# Side-chain swaps in a minibinder against a Cytophagales acylphosphatase

A binder for this site on the acylphosphatase from Cytophagales had to reconcile two kinds of chemistry. A loop offered backbone groups for hydrogen bonding beside a hydrophobic phenylalanine, while the adjoining helix carried positively charged arginine and lysine side chains. Covering nonpolar surface is generally favorable, but taking water away from the polar groups next to it is costly unless they find new partners.

The target sequence: MKNLRILVSGKVQGVFFRASARSEAKAQNLVGFAKNLPDGDVLIEAMGEEESLEKFLKWCSRGPIMAQVNSVKTEEIPLSDFTSFDINY

The starting design, a 93-residue minibinder: SLLDELEQKGEKLVQAVEELGEEGIAKELIEDGAIIYALLANPNATQKDLDKAERIAKKWEKRFKEKGLYNKNVKEAMNAVIDQVRKIIKAKQ

This is the structural model for those sequences.
Amino acid sequence: MKNLRILVSGKVQGVFFRASARSEAKAQNLVGFAKNLPDGDVLIEAMGEEESLEKFLKWCSRGPIMAQVNSVKTEEIPLSDFTSFDINY
Amino acid sequence: SLLDELEQKGEKLVQAVEELGEEGIAKELIEDGAIIYALLANPNATQKDLDKAERIAKKWEKRFKEKGLYNKNVKEAMNAVIDQVRKIIKAKQ
Repeated sequence: MKNLRILVSGKVQGVFFRASARSEAKAQNLVGFAKNLPDGDVLIEAMGEEESLEKFLKWCSRGPIMAQVNSVKTEEIPLSDFTSFDINY
Repeated sequence: SLLDELEQKGEKLVQAVEELGEEGIAKELIEDGAIIYALLANPNATQKDLDKAERIAKKWEKRFKEKGLYNKNVKEAMNAVIDQVRKIIKAKQ
């Protein structure tokens, strides 16, 4: 069980990245959130099994069809009380 | 912005569909939502582009009704999306 802070940069807002990320995270049994940042990045916290997180990160490098992902930066962070994967506004 | 609100309303519609266990339909909706957003975000959008965006949104409303997916949550979320699309189109005219 790990929790990752994931910063996705590129043309990643206005392409339903957060909705797609939630769908993928649920499929991988991950909890956390996805949030648009004012600078144009998407911030994700994703918590779950290491193998699921590896699959989720691979997905983040591609994103939804209209996204242009330039970078995915990760940092391990403390476990949190997440019970679902949500979109935060 | 009007476009930010469109994406947020589209996200809530996707969530309502996913809560019904319809992940395949939700993925199709995400793709069409991105197309609607791109058409409406285009500063050089023609009237044909705007008509297409509205037509796609209405296609989804009809599809949800025909598939029996038009419960209260989907109906409210779909109405919010359609209203936002029309608001953006009106602002461009």

All structures and binding effects described here were computed, and none was measured. In each round, a script made one or two swaps in the running best, and the variant was compared with that design.

In the starting model, binder helix 1 supplied the polar contacts. Its E7 hydrogen-bonded to the backbone of target G14 and F16, its E7 and E11 formed salt bridges with target R18, and its E18 paired with target R22. On helix 2, binder I30 rested against target A19 and S20, binder A34 against target M66, and binder Y37 against target G14.

## The helix 2 face and the glutamates of helix 1

Round 1 combined G33I and A34F, which, per the model, probably impaired recognition of the target severely. On helix 2, binder G33 had only grazed target F16, whereas isoleucine packed against the ring. Phenylalanine at position 34 kept the contact with target M66. Binder Y37 also reached target F16, but binder I30 lost target A19. The added bulk may have crowded this face, although the two swaps could not be judged separately.

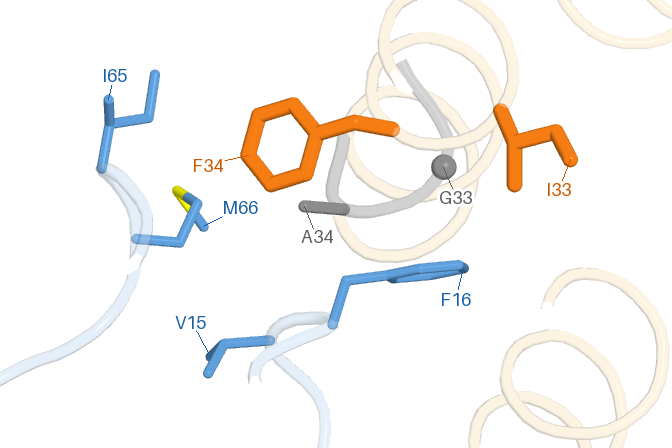
Binder swaps G33I and A34F near target V15, F16, I65 and M66, with old side chains in gray, new ones in orange and target residues in blue. Each close-up shows one of several predicted models, with close polar atoms joined by dashes; a bond that most other predictions lack is treated as absent in the text.

Round 2 put E7M and Y37S on the binder: predicted binding was far down against the running best. Methionine still lay against target G14 and F16, but it gave up the glutamate's hydrogen bonds to their backbone and the salt bridge to target R18. Serine replaced the tyrosine's packing against target G14 with a hydrogen bond to that residue's backbone. Losing the carboxylate was a plausible cost, though losing the ring may also have mattered.

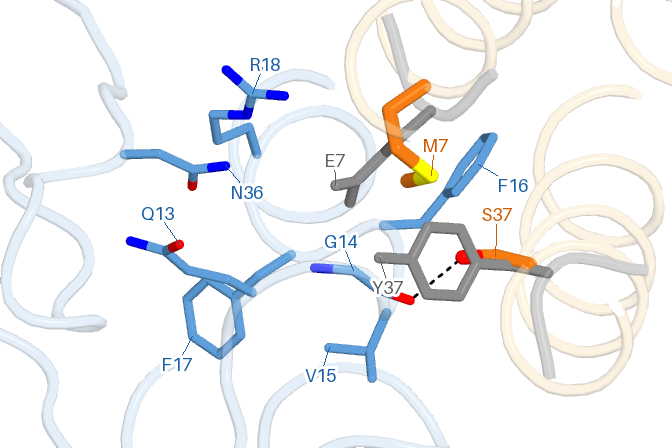
Binder swaps E7M and Y37S beside the target segment from Q13 to R18.

In round 3, the E11I variant was predicted to bind the target worse. Binder E11, on helix 1, had paired with target R18 and hydrogen-bonded to target Y89. Isoleucine could do neither, and lay against target A19 and I87. The binder shifted, and its E7 lost the hydrogen bonds to the target loop, suggesting that E11 helped hold helix 1 in register.

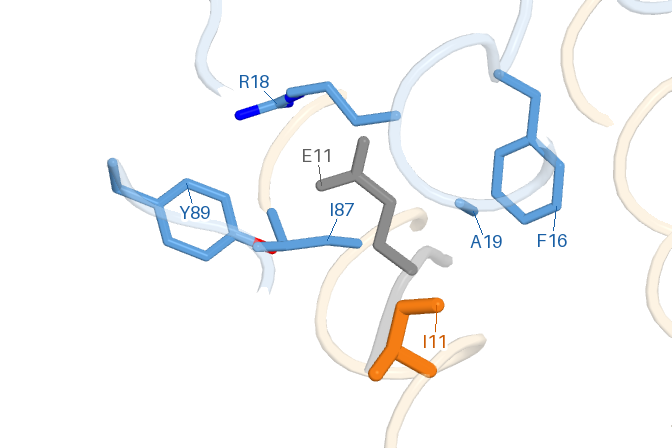
Binder swap E11I among target F16, R18, A19, I87 and Y89.

Round 4 tested A34E, and by the model's account it probably impaired recognition greatly. Where the alanine had touched target M66, glutamate hydrogen-bonded to target S20 and the backbone of target I65, and packed against target P64. Binder E23 gained a salt bridge to target K26, while binder I30 left target A19. The new bonds may not have repaid the cost of fitting a larger, polar group into the space of a methyl.

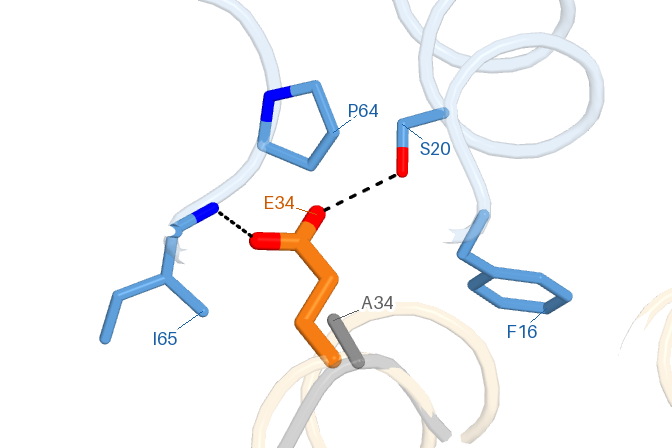
Binder swap A34E near target F16, S20, P64 and I65, with the old binder laid onto the new pose.

Round 5 placed E7Y and E18K on helix 1: computed binding was sharply down against the running best. The variant could not be placed on the target with confidence, so its contacts were unknown. Binder E7 had engaged the target loop and R18, and binder E18 had engaged target R22 and S23. Removing both acids and adding a lysine probably suited this positive surface poorly, but neither swap was isolated.

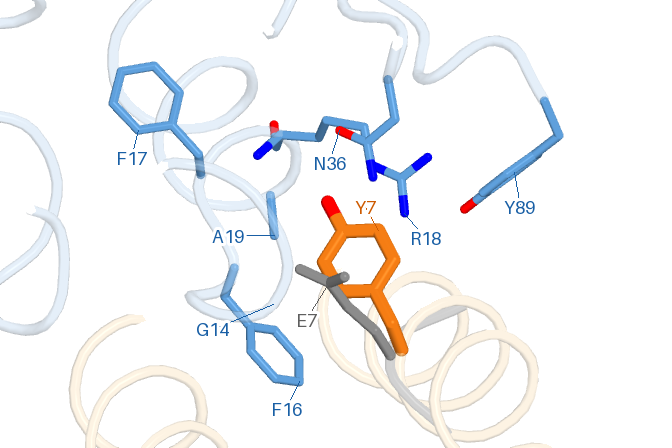
Binder swap E7Y near target G14, F16, F17 and R18, with the variant laid onto the earlier design's pose.

## Around target F16 and I87

The G10M variant of round 6 was predicted to bind the target much worse. Binder G10, on helix 1, had made only glancing contact with target F16, and methionine packed against the ring. However, binder E7 lost its packing and hydrogen bond with target G14, and binder E11 stopped packing against target R18. Having no side chain, glycine may have let the helix approach closely enough for those neighbors to engage.

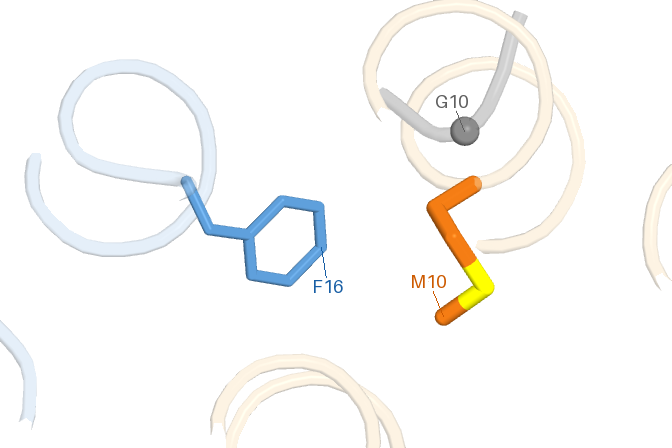
Binder swap G10M beside target F16.

In round 7, the model indicated that E11M probably impaired recognition by a wide margin. Methionine spread over target A19, R22 and I87, without the glutamate's bonds to target R18 and Y89. As with isoleucine, the binder moved and its E7 let go of the target loop backbone. A branched and a flexible hydrophobic residue had thus behaved similarly, which pointed to a need for the carboxylate.

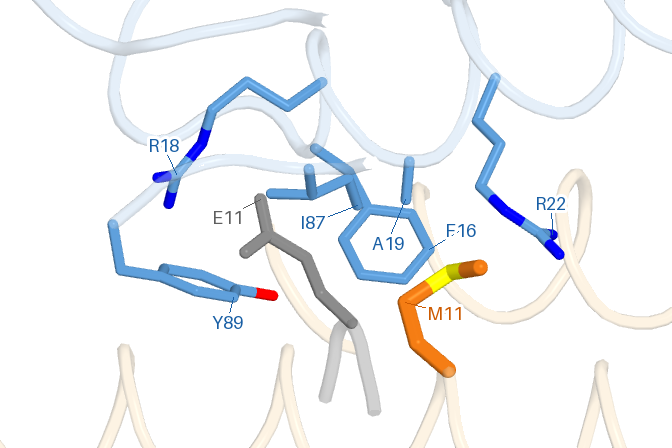
Binder swap E11M among target F16, R18, A19, R22, I87 and Y89.

Round 8 put G33Y on the binder: modelled binding fell far below the running best. Tyrosine turned the glycine's faint contact with target F16 into packing, but binder E11 no longer packed against target R18, nor binder I30 against target A19. Two aromatic rings often associate well, yet here the tyrosine was probably too large for the gap.

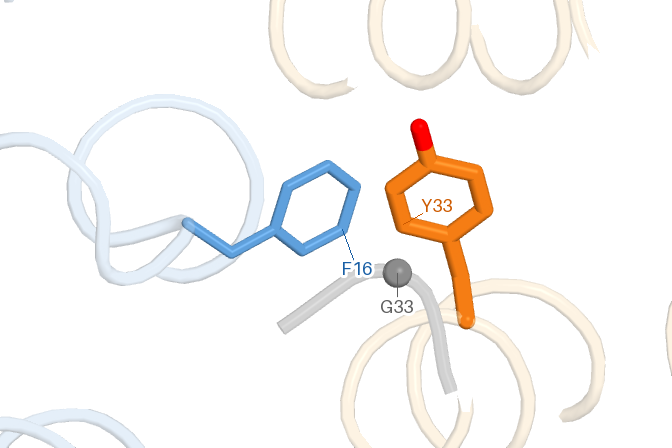
Binder swap G33Y beside target F16.

The round 9 variant, carrying Q15Y and A34N, was expected to bind the target worse. On helix 1, tyrosine kept the glutamine's contact with target R22, and added packing against target I87 and a hydrogen bond to its backbone. On helix 2, asparagine traded the alanine's contact with target M66 for a hydrogen bond to target S20. Binder E11 again lost its packing against target R18. The resemblance to A34E cast suspicion on A34N, but the effect of Q15Y alone remained unknown.

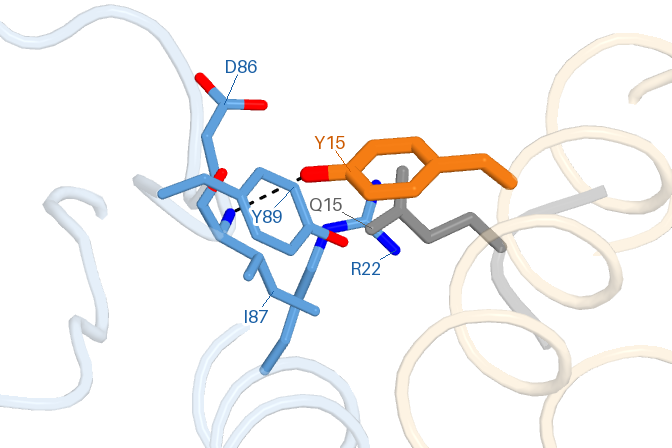
Binder swap Q15Y near target R22, D86, I87 and Y89.

## The target loop and its charged helix

Round 10 tested Y37R, which, per the model, probably enhanced recognition of the target greatly. The variant replaced the starting design as the running best. Binder Y37, on helix 2, had packed only against target G14, whereas arginine lay against both G14 and F16. Binder A38 also met target M66, and binder E7 lost its salt bridge to target R18. The long, flexible arginine may have followed the loop surface better than a rigid ring. It formed no salt bridge with the target, and these modest contact changes did not fully explain so large a gain.

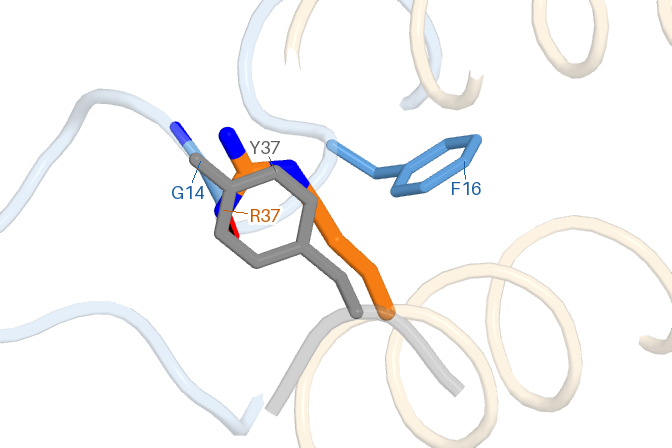
Binder swap Y37R beside target G14 and F16.

Round 11 added E11D to the binder carrying R37: predicted binding was down against the running best. Aspartate kept the contact with target I87 and the hydrogen bond to target Y89, and gained a backbone-mediated hydrogen bond with target R22. It lost both packing and the salt bridge with target R18, which paired with binder E7 again. Because aspartate is one methylene shorter than glutamate, the result suggested that this position needed reach as well as charge.

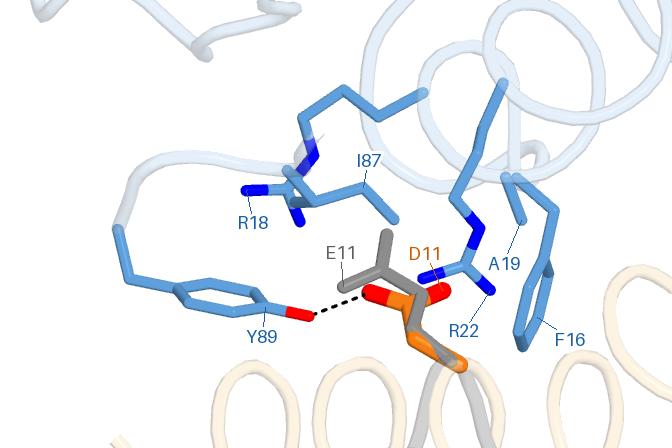
Binder swap E11D among target F16, R18, A19, R22, I87 and Y89.

In round 12, the variant with E23D and G33L was predicted to bind the target better, and both helix 2 swaps joined R37 in the running best. Binder E23 had lacked a consistent target contact, while aspartate packed against target K26 and formed a salt bridge with it. Binder E18 exchanged its own salt bridge to that lysine for a backbone-mediated hydrogen bond. Leucine packed against target F16, which the glycine had scarcely reached, and binder E11 now touched that ring too. The new charge pair, the added nonpolar contact, or both could have supplied the gain.

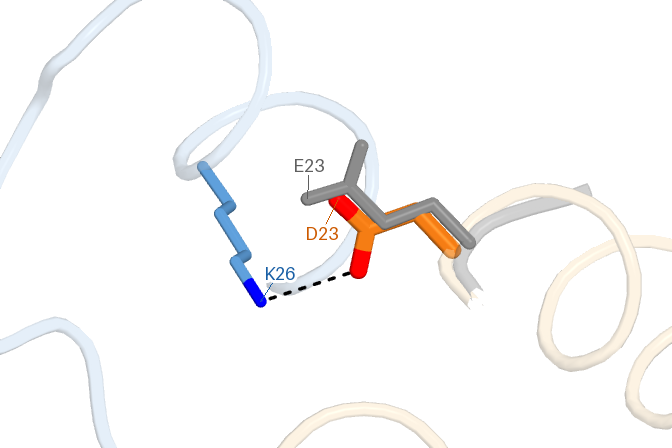
Binder swap E23D beside target K26.

## Binder positions facing target F16

Round 13 introduced L33Y, and the model suggested that it probably impaired recognition severely. Tyrosine contacted target F16 as leucine had, but packing was lost along helix 2, between binder D23 and target K26, binder R37 and target F16, and binder A38 and target M66. Tyrosine had now fared poorly here in two backgrounds, consistent with its ring wedging the helix away from the target.

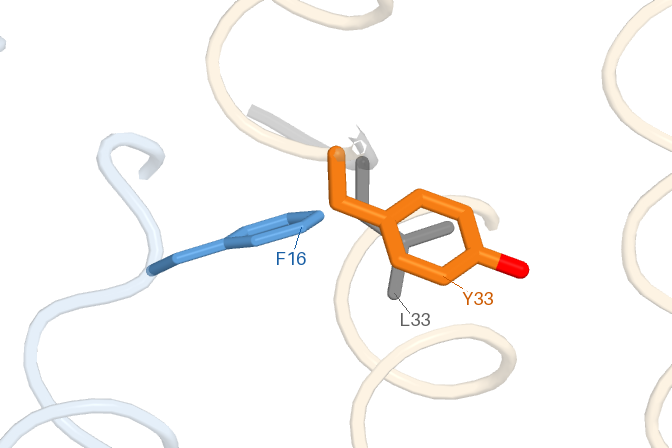
Binder swap L33Y beside target F16.

Round 14 put G10M and L33V on the binder: computed binding was far down against the running best. Both new side chains packed against target F16, while binder E11 lost that ring and binder A38 lost target M66. Since G10M alone had caused a large predicted loss, it was the likelier cause, although a contribution from valine could not be excluded.

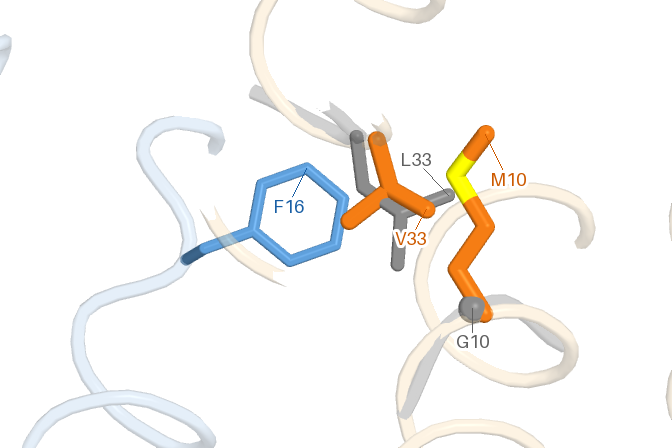
Binder swaps G10M and L33V beside target F16.

The L33S variant of round 15 was predicted to bind the target about as well, and the running best retained leucine. Serine still contacted target F16, although binder D23 lost its packing against target K26 and binder E18 lost its hydrogen bond to the same residue. Tolerance of a small polar side chain suggested that leucine's hydrophobic bulk was not essential, and cautioned against crediting it with the gain in round 12.

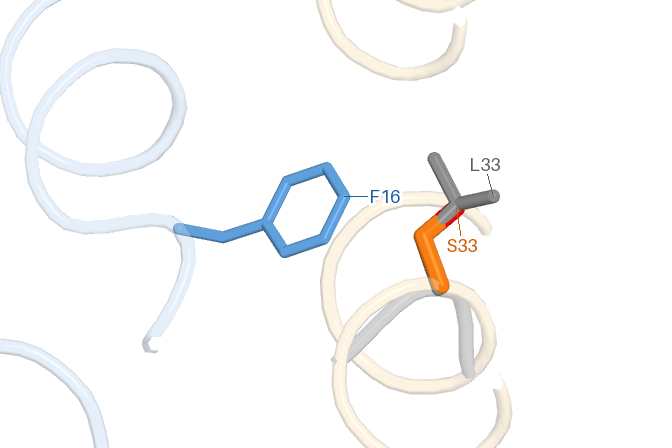
Binder swap L33S beside target F16.

Round 16 tested E11F, which, per the model, probably impaired recognition of the target greatly. Phenylalanine lay against target A19 and I87, giving up the glutamate's contacts with target F16, R18 and Y89. Binder E7 regained a salt bridge to target R18, but lost its packing against target G14 and its hydrogen bond to the backbone of target F16. As with isoleucine and methionine, nonpolar packing apparently could not replace the carboxylate's bonds.

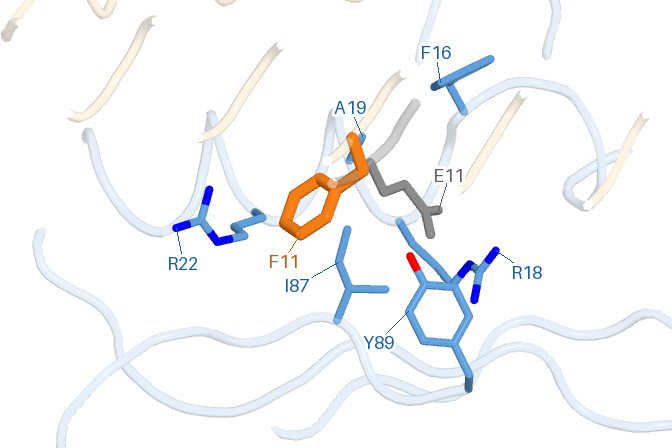
Binder swap E11F among target F16, R18, A19, R22, I87 and Y89.

## The interface as a whole

The best design overall came from round 12 and carried E23D, G33L and Y37R. It was predicted to bind far better than the starting design, and its interface was modelled with confidence.

Its sequence: SLLDELEQKGEKLVQAVEELGEDGIAKELIEDLAIIRALLANPNATQKDLDKAERIAKKWEKRFKEKGLYNKNVKEAMNAVIDQVRKIIKAKQ

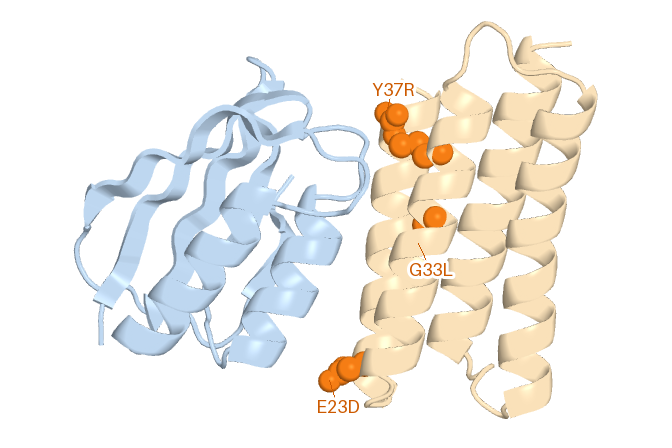
The whole final complex, with the target in pale blue, the binder in pale orange and the side chains from E23D, G33L and Y37R as orange spheres.

The predictions favored an acidic helix 1 against the target's loop and positively charged helix. The clearest preference was for glutamate at binder position 11, which linked target R18 and Y89 and outperformed both the shorter acid and every hydrophobic replacement tried. Binder E7 held the backbone of target G14 and F16, and binder E18 paired with target R22, although these two were changed only in double swaps. Glycine was preferred to methionine at binder position 10, probably because it allowed a close approach.

On helix 2, the predictions favored arginine at position 37, lying against target G14 and F16, the only swap that improved the design on its own. Aspartate at binder position 23, facing target K26, was favored together with leucine at position 33, where serine served about as well. Alanine remained the best-supported choice at binder position 34. The predictions disfavored tyrosine at position 33, glutamate at position 34, and any trade of the helix 1 carboxylates for nonpolar packing. Added contact with target F16 appeared useful only when the surrounding interface stayed largely in place.